Nanobody substitutions at a helical site on hydantoin racemase

Target, hydantoin racemase: MLPGMTRLLIVNSNTTESVTTRIAAAARAVAPPCTTIEAVSAPFGLPLIVTRADWLVAGPATLAALAVRRGEYDAAIIACFGDPGLDAAKELLDVPVLGISEAAFHAAAMLGRRFAVVSFTAALRPMFEDCLDHHGLRARCCGFRMGPPFGGDPGLVAEERRELLVELCRQSVEEDGAEVVILAGGPLAGLAPVLQPQVAVPLVDGTQAAVRLAVALAGLAPLGVQRRSRPLAGYDPALTRLYAGGA

Starting nanobody: EVQLVESGGGVVQPGRSLRLSCAASGFKFFEHRMHWVRQAPGKGLEWIGNIYISGTAKYNPSLKSLVTISRDDSTNTLYLQMNSLRAEDTAIYYCARQNFKKPSNDPGDFEYWGKGTLVTVSS

This is the structural model for those sequences.
């Protein structure tokens, strides 16, 4: 690695390429000097990760994307709110791996006493609640405010539901007492700074928070517990090698 | 074009109830906080209440026991239910859309208004 250069791999856990493009743009907008950003889409799965069943499929899809590029990054980000595959990736890889949900929750908890989670459709809520509970920050959350059913293009939702998201953020502040609001979801990457002038408390973008934290953590290697598994059968060769602990 | 059209006004006896409607068009109704305002003869504008996109409503404390605001996003319609009407409730009743850039309950801040519907409470 060139001195002072950090290579970040960002995995969009859905298959929608325009969401990956949005995530990449949001990440590059906040990337520190001497940081390279590569963003990729899941090699299989759903165009939007909504349900627990979708989340379950997104885990191995995310791991596959990480495994194929092993050795080509100094840190990785799982750019899907819900953090599919995150704990497994941290266990299997020897570089820092962050989820945009964990980054958003921790950043929000450092910025205020109580945070709210806002997203574009209520269908996402059970998975997001599971993720919040998993990261142990439920007590810091003052509520979820979610939009009506969504069947549209995830790549367009940030534009199509902009006014909805502003009003949900405002209600979180006015009715729930939120001191920070997370705009949750990969499809909303980069929207927080755009909406910030219209909301009286800090808005957090998980992608951008994760980029800043990943660069900070890249200097703290080795990190976490490295565990090896038995041989994986019937799967992609790169993922099989990752499970076995080999290059 | 944003349009708000109130209906349901008319003459009603004291003690009776009345439901006003506001038909909305020209915008994504489900994304906007809505308000009811009234103006009694010779008086200024009096804010009645608002309703968030969630359906949670907030009311002028002096009117809270008399009114209920609701919304139906499937028909783009805002409602005002008024109970136990009194002569002092005689007014023109307006619906208004929340000013997106300057959120407030002050009627002076609203950009889009209906034409109003007259309610007269009399024997």
């Amino acid at each position: 690695m060139l001195p002072g250069m950090t290579r970040l791999l960002i995995v969009n856990s859905n298959t929608t390429e325009s969401v990956t493009t949005r995530i990449a743009a949001a990440a590059r907008a906040v990337a520190p000097p001497c940081t390279t950003i590569e963003a990729v889409s899941a090699p299989f799965g759903l165009p939007l990760i909504v349900t627990r069943a979708d989340w379950l499929v997104a885990g191995p899809a995310t791991l596959a994307a990480l495994a194929v590029r092993r050795g080509e990054y100094d840190a990785a980000i799982i750019a899907c709110f819900g953090d599919p595959g995150l704990d497994a990736a941290k266990e299997l890889l020897d570089v820092p791996v962050l989820g945009i949900s964990e980054a958003a929750f921790h950043a929000a908890a450092m910025l205020g006493r109580r945070f709210a989670v806002v997203s574009f459709t209520a269908a996402l809520r059970p998975m997001f609640e599971d993720c919040l509970d998993h990261h142990g920050l439920r007590a810091r959350c003052c509520g979820f405010r979610m939009g009506p059913p969504f069947g549209g293009d995830p790549g367009l939702v940030a534009e199509e539901r902009r006014e909805l998201l502003v009003e949900l953020c405002r209600q979180s502040v006015e009715e729930d007492g939120a001191e920070v609001v997370i705009l949750a979801g990969g499809p909303l990457a980069g929207l927080a700074p755009v909406l910030q002038p219209q909301v009286a408390v800090p808005l957090v973008d998980g992608t951008q928070a994760a980029v800043r934290l990943a660069v900070a953590l890249a200097g703290l290697a080795p990190l976490g517990v490295q565990r090896r598994s038995r041989p994986l059968a019937g799967y992609d060769p790169a993922l099989t090698r990752l499970y076995a602990g080999g290059a | 074009e944003v349009q708000l059209v109130e209906s349901g006004g008319g003459v009603v006896q004291p003690g009776r109830s009345l439901r006003l409607s506001c038909a909305a068009s020209g915008f994504k109704f489900f994304e906007h906080r809505m308000h009811w305002v009234r103006q009694a003869p010779g008086k200024g504008l009096e804010w009645i209440g608002n309703i968030y996109i969630s359906g949670t409503a907030k009311y002028n404390p002096s009117l809270k026991s008399l009114v209920t605001i609701s919304r139906d996003d499937s028909t783009n319609t805002l409602y005002l239910q008024m109970n136990s009407l009194r002569a002092e409730d005689t007014a023109i009743y307006y619906c208004a859309r929340q000013n997106f850039k300057k959120p407030s309950n002050d009627p002076g801040d609203f950009e889009y208004w209906g034409k109003g519907t007259l309610v007269t409470v009399s024997s």

The site is mostly helical. It combines the target's acidic E163, E167, E174 and E175 with hydrophobic L164, V166 and L168 and basic R145, R161 and R170. Residues are numbered sequentially along each chain, not by an antibody scheme. All structures and binding outcomes here are computed predictions, and none is a laboratory measurement. Each design alters the running best, initially the starting nanobody.

Problem: What happens with K58S in CDR2 and F100L in CDR3?

Solution: Predicted affinity decreases sharply. K58 forms a salt bridge with target E175, while F100 rests against target E163, V166 and Q198. The variant cannot be placed reliably, so its contacts are unknown. Losing either the charge or the broad ring could explain the result.

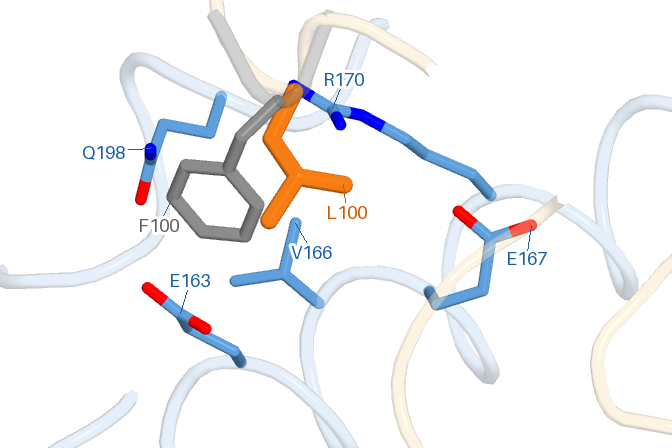
F100L is overlaid on the earlier pose, with the old side chain gray, the new one orange, and target E163, V166, R170 and Q198 blue. Here and below, any dashes link polar atoms that lie close in one sampled model; a bond that most other predictions lack is treated as absent in the text.

Problem: How do Y52H and T56N fare in CDR2?

Solution: They come out far behind in the prediction. Y52 lies against target Q171 and E175 and hydrogen bonds to E174 and E175, whereas T56 only grazes the surface. No dependable pose emerges, but histidine may be too short to replace tyrosine's hydroxyl.

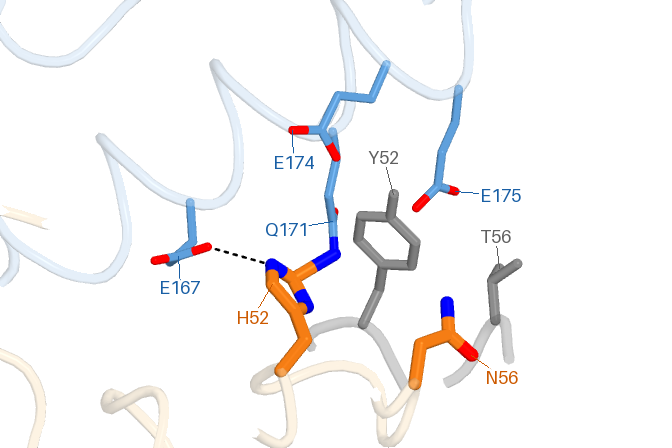
Y52H and T56N are shown with target Q171, E174 and E175.

Problem: What follows from R33F in CDR1 with K58V?

Solution: The pair is expected to hurt badly. R33 forms salt bridges with target E167 and E174, and K58 with E175. The new binding geometry is uncertain, but hydrophobic replacements would plausibly leave these acids without charged partners.

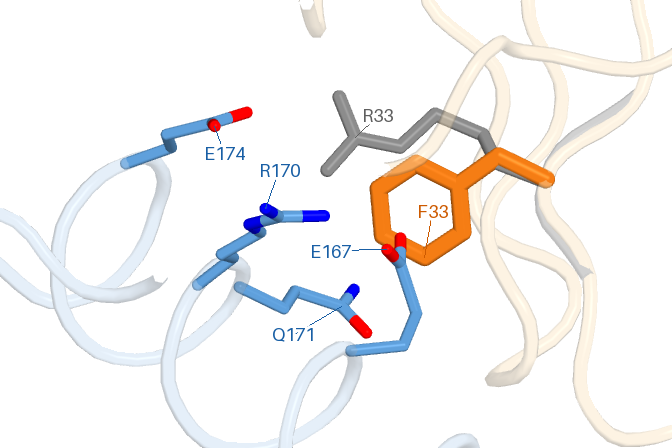
R33F is overlaid on the earlier pose beside target E167 and E174.

Problem: What do K28T and F30H do in CDR1?

Solution: Predicted affinity falls steeply. K28 hydrogen bonds to the backbone of target E160, and F30 touches target P148 and L164. With no trustworthy placement for the variant, the contacts do not establish the cause.

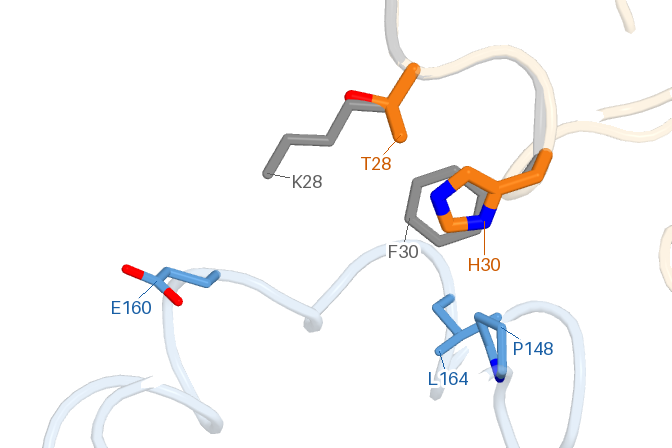
K28T and F30H are overlaid on the earlier pose near target P148, E160 and L164.

Problem: How does Y52S with P103R in CDR3 compare?

Solution: This design trails far behind in the prediction, and its pose is unresolved. Serine probably cannot reach the target glutamates that Y52 bonds to. P103 sits against target R170, so an arginine there could also introduce repulsion.

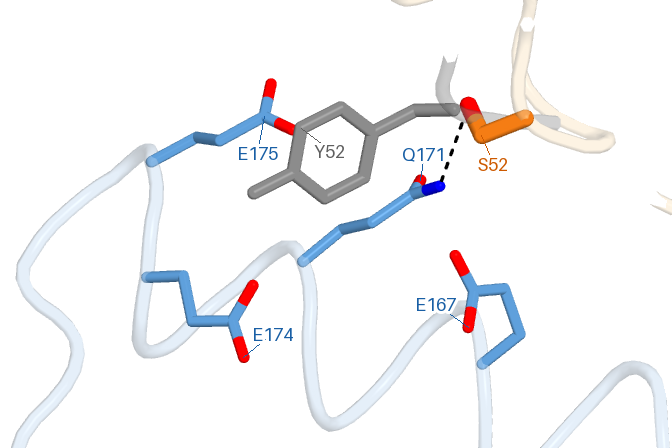
Y52S is shown with target Q171, E174 and E175.

Problem: What happens with F30Y and P103A?

Solution: The design comes out ahead in the prediction and becomes the running best. Y30 keeps the contact with target P148 but not L164, and A103 still touches target R170. The backbone of binder N99 gains a hydrogen bond to R170, while binder E31 stops packing against target E163. Removing proline's rigid ring may let CDR3 settle differently, though neither substitution is tested alone.

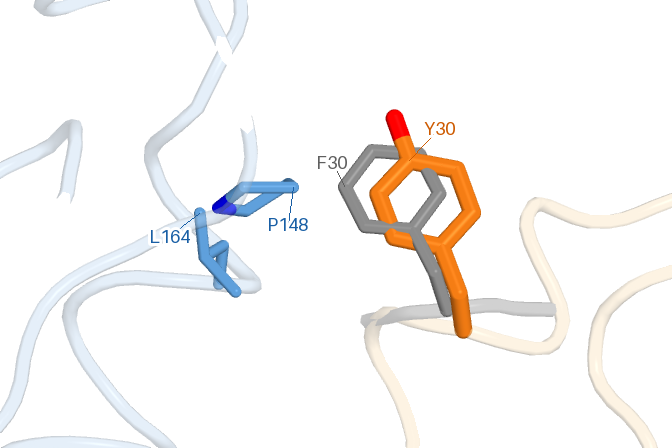
F30Y is shown with target P148 and L164.

Problem: What is the effect of R33H with Y52H?

Solution: Predicted affinity decreases greatly, and no reliable complex emerges. R33 and Y52 together engage target E167, E174 and E175. Histidine is shorter than either and mostly neutral, so it probably serves this acidic patch poorly.

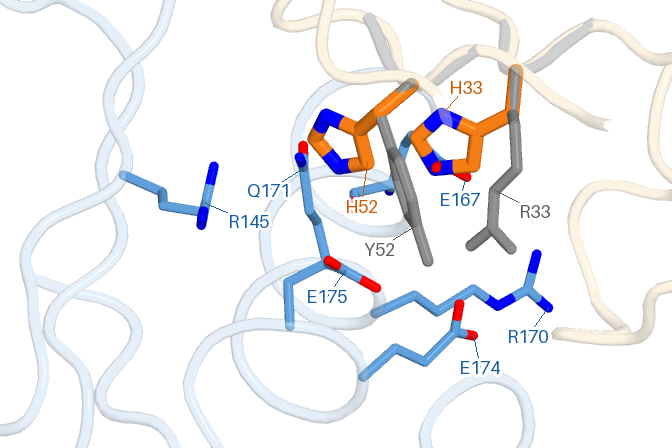
R33H and Y52H are overlaid on the earlier pose near target E167, E174 and E175.

Problem: How do Y30N and S54T fare?

Solution: They finish about level in the prediction, so neither is kept. N30 only brushes target P148, where tyrosine packs. T54 retains serine's hydrogen bond to target Q171 and adds packing against it. The changes may offset each other, or both may matter little.

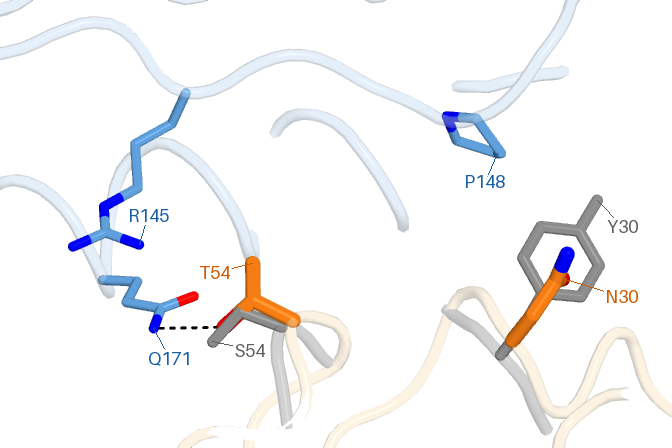
Y30N and S54T are shown with target R145, P148 and Q171.

Problem: What follows from E31Y and S54E?

Solution: Predicted affinity increases, and both are carried forward. E31 sits near the like-charged target E163. Y31 removes that pairing, keeps the contact with target L164, and both packs against and hydrogen bonds to target R161. E54 trades serine's hydrogen bond to target Q171 for a salt bridge with R145. Better charge matching at either position may outweigh the loss of binder K28's bond to target E160.

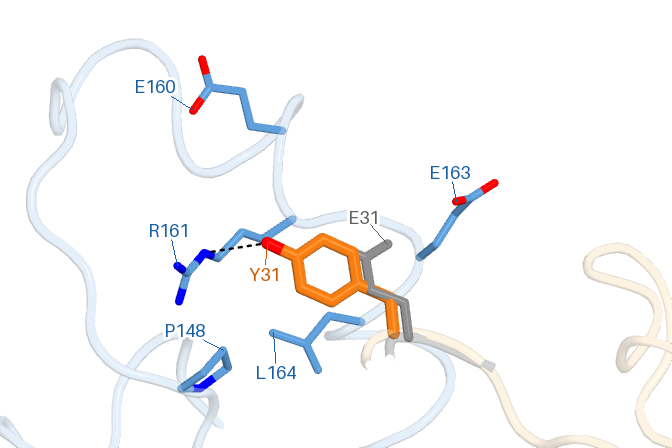
E31Y is shown with target R161, E163 and L164.

Problem: What do K58N and F100N do?

Solution: They are expected to hurt severely. Although the variant's placement is uncertain, asparagine offers neither K58's charge for target E175 nor F100's large nonpolar face for the surface around target V166. Either loss could be responsible.

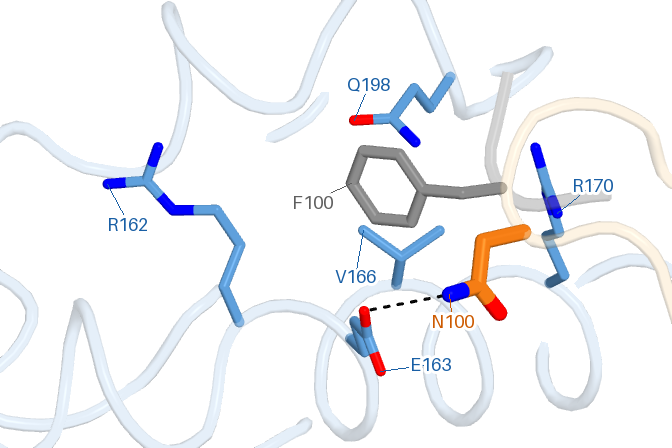
F100N is shown with target R162, E163, V166, R170 and Q198.

Problem: How does Y30D with I53V compare?

Solution: The pair moves ahead in the prediction, giving a new running best. D30 gives up packing against target P148 and only skims L164. The smaller V53 keeps target E167 but exchanges L168 for L164. Binder E54 and K58 gain packing against target Q171 and E175, respectively. CDR2 may therefore sit more snugly, but the credit cannot be divided between the substitutions.

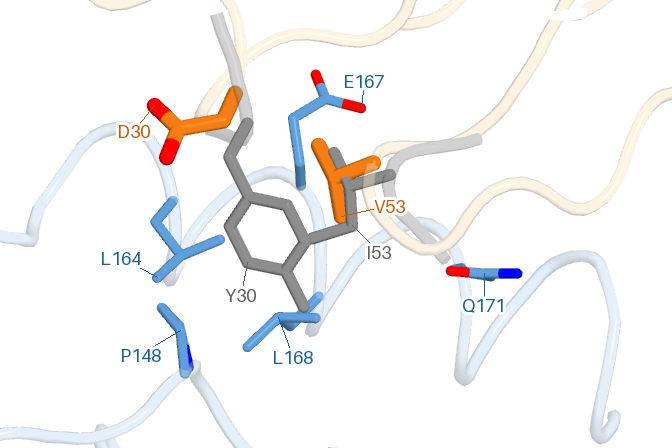
Y30D and I53V are shown with target P148, L164, E167 and L168.

Problem: What happens with Y31E and, in CDR3, Q98G?

Solution: Predicted affinity decreases. E31 keeps target L164 but loses R161 and again puts negative charge near E163. Q98 has only slight contact with target E167 and R170, and glycine has no lasting contact but may loosen the loop. Binder N99 loses its bond to R170, and K58 its packing on target E175. Contacts gained by binder K28, R33 and Y52 apparently do not compensate.

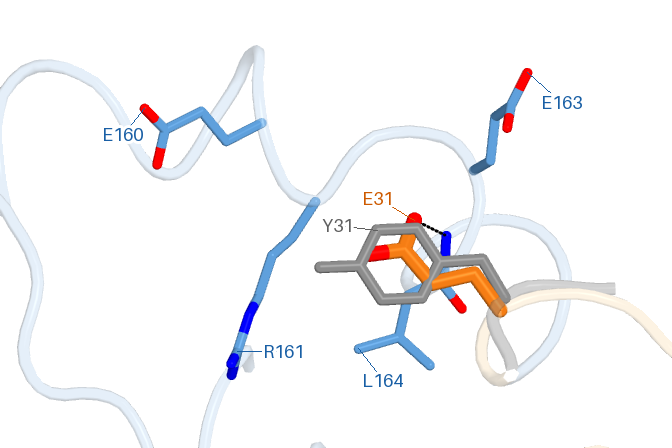
Y31E is shown with target R161, E163 and L164.

Problem: How do Y52T and Q98N fare?

Solution: The prediction puts them far behind. T52 still touches target Q171 but lacks tyrosine's packing against E175 and hydrogen bond to E174. N98 makes no persistent contact. Binder E54 loses packing against Q171 and N99 its bond to target R170, though R33 gains packing against target E167. Lost reach at position 52 is a plausible cause, consistent with histidine and serine there.

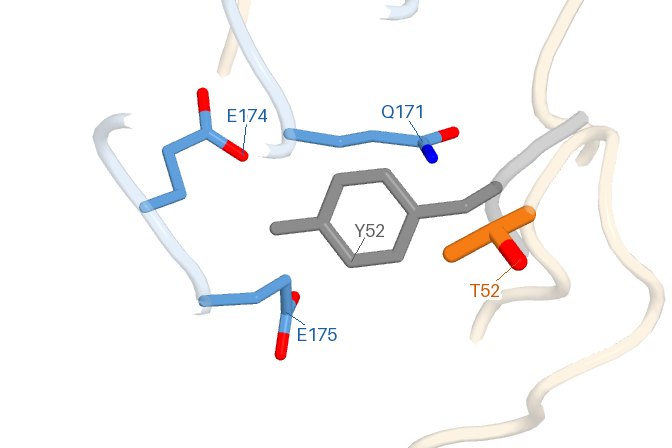
Y52T is shown with target Q171, E174 and E175.

Problem: What is the effect of Y31L with R33Q?

Solution: A large decrease in affinity is predicted, with no dependable pose. Neutral glutamine cannot reproduce R33's salt bridges to target E167 and E174, and leucine may cover target R161 and L164 less well than Y31.

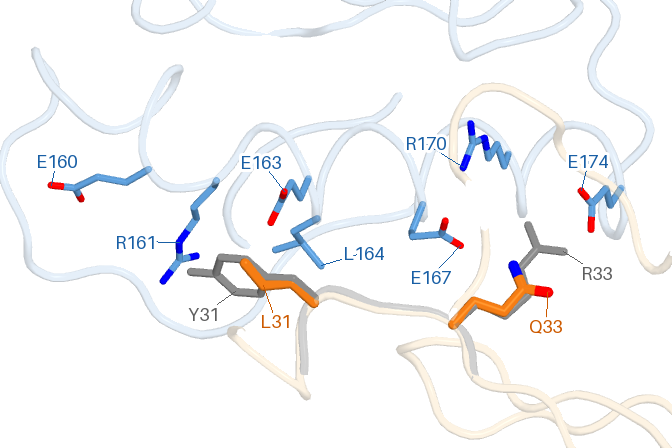
Y31L and R33Q are overlaid on the earlier pose near target R161, L164, E167 and E174.

Problem: What follows from T56I and F100I?

Solution: The design lands far behind in the prediction and cannot be positioned with confidence. Branched isoleucine may fit target E163, V166 and Q198 less well than F100's flat ring, suggesting that hydrophobicity alone is insufficient. Added bulk at the peripheral position 56 could also contribute.

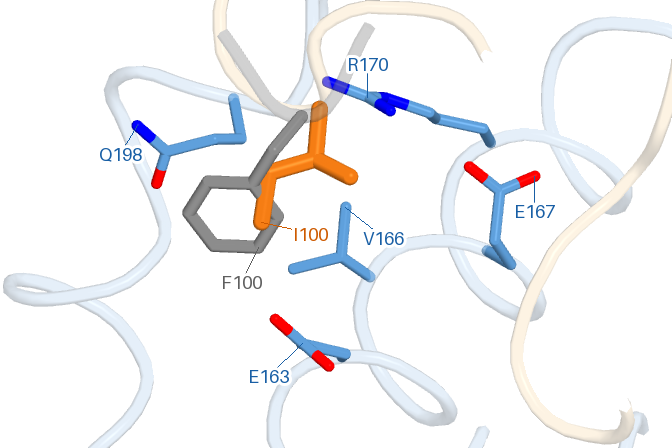
F100I is overlaid on the earlier pose near target E163, V166 and Q198.

The best design overall carries F30D, E31Y, I53V, S54E and P103A. It comes out far ahead of the start in the prediction, with moderate confidence in its modelled interface.

Final nanobody: EVQLVESGGGVVQPGRSLRLSCAASGFKFDYHRMHWVRQAPGKGLEWIGNIYVEGTAKYNPSLKSLVTISRDDSTNTLYLQMNSLRAEDTAIYYCARQNFKKASNDPGDFEYWGKGTLVTVSS

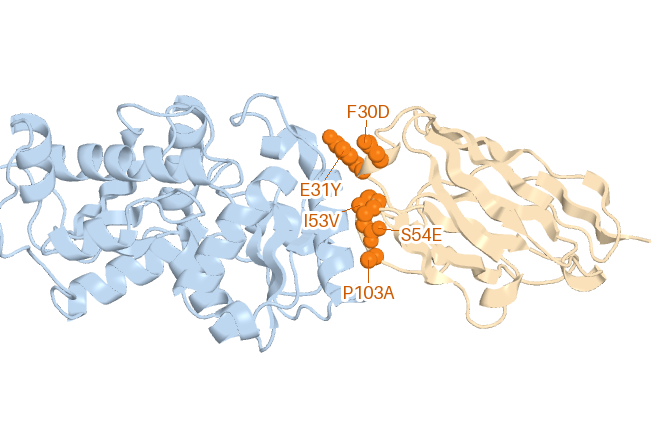
The final complex shows the target in pale blue and the binder in pale orange, with side chains that differ from the start as orange spheres.

The predictions favor a binder that meets target E167, E174 and E175 with the long positive side chains of R33 and K58 and the hydroxyl-bearing ring of Y52. They also favor aromatic F100 against target V166 and its neighbors. Every design replacing one of these binder residues falls far behind, though always with a second substitution present. Binder H32 hydrogen bonds to target E163, and the backbones of N99 and F100 to target R170.

Around this core, the favored combination has tyrosine at 31 against target R161 and L164, compact valine at 53, glutamate at 54 facing target R145, and small alanine at 103. Position 30 does not appear to need a ring. The predictions argue against neutralizing 33 or 58, shortening 52, removing the ring at 100, or placing an acid at 31 beside target E163.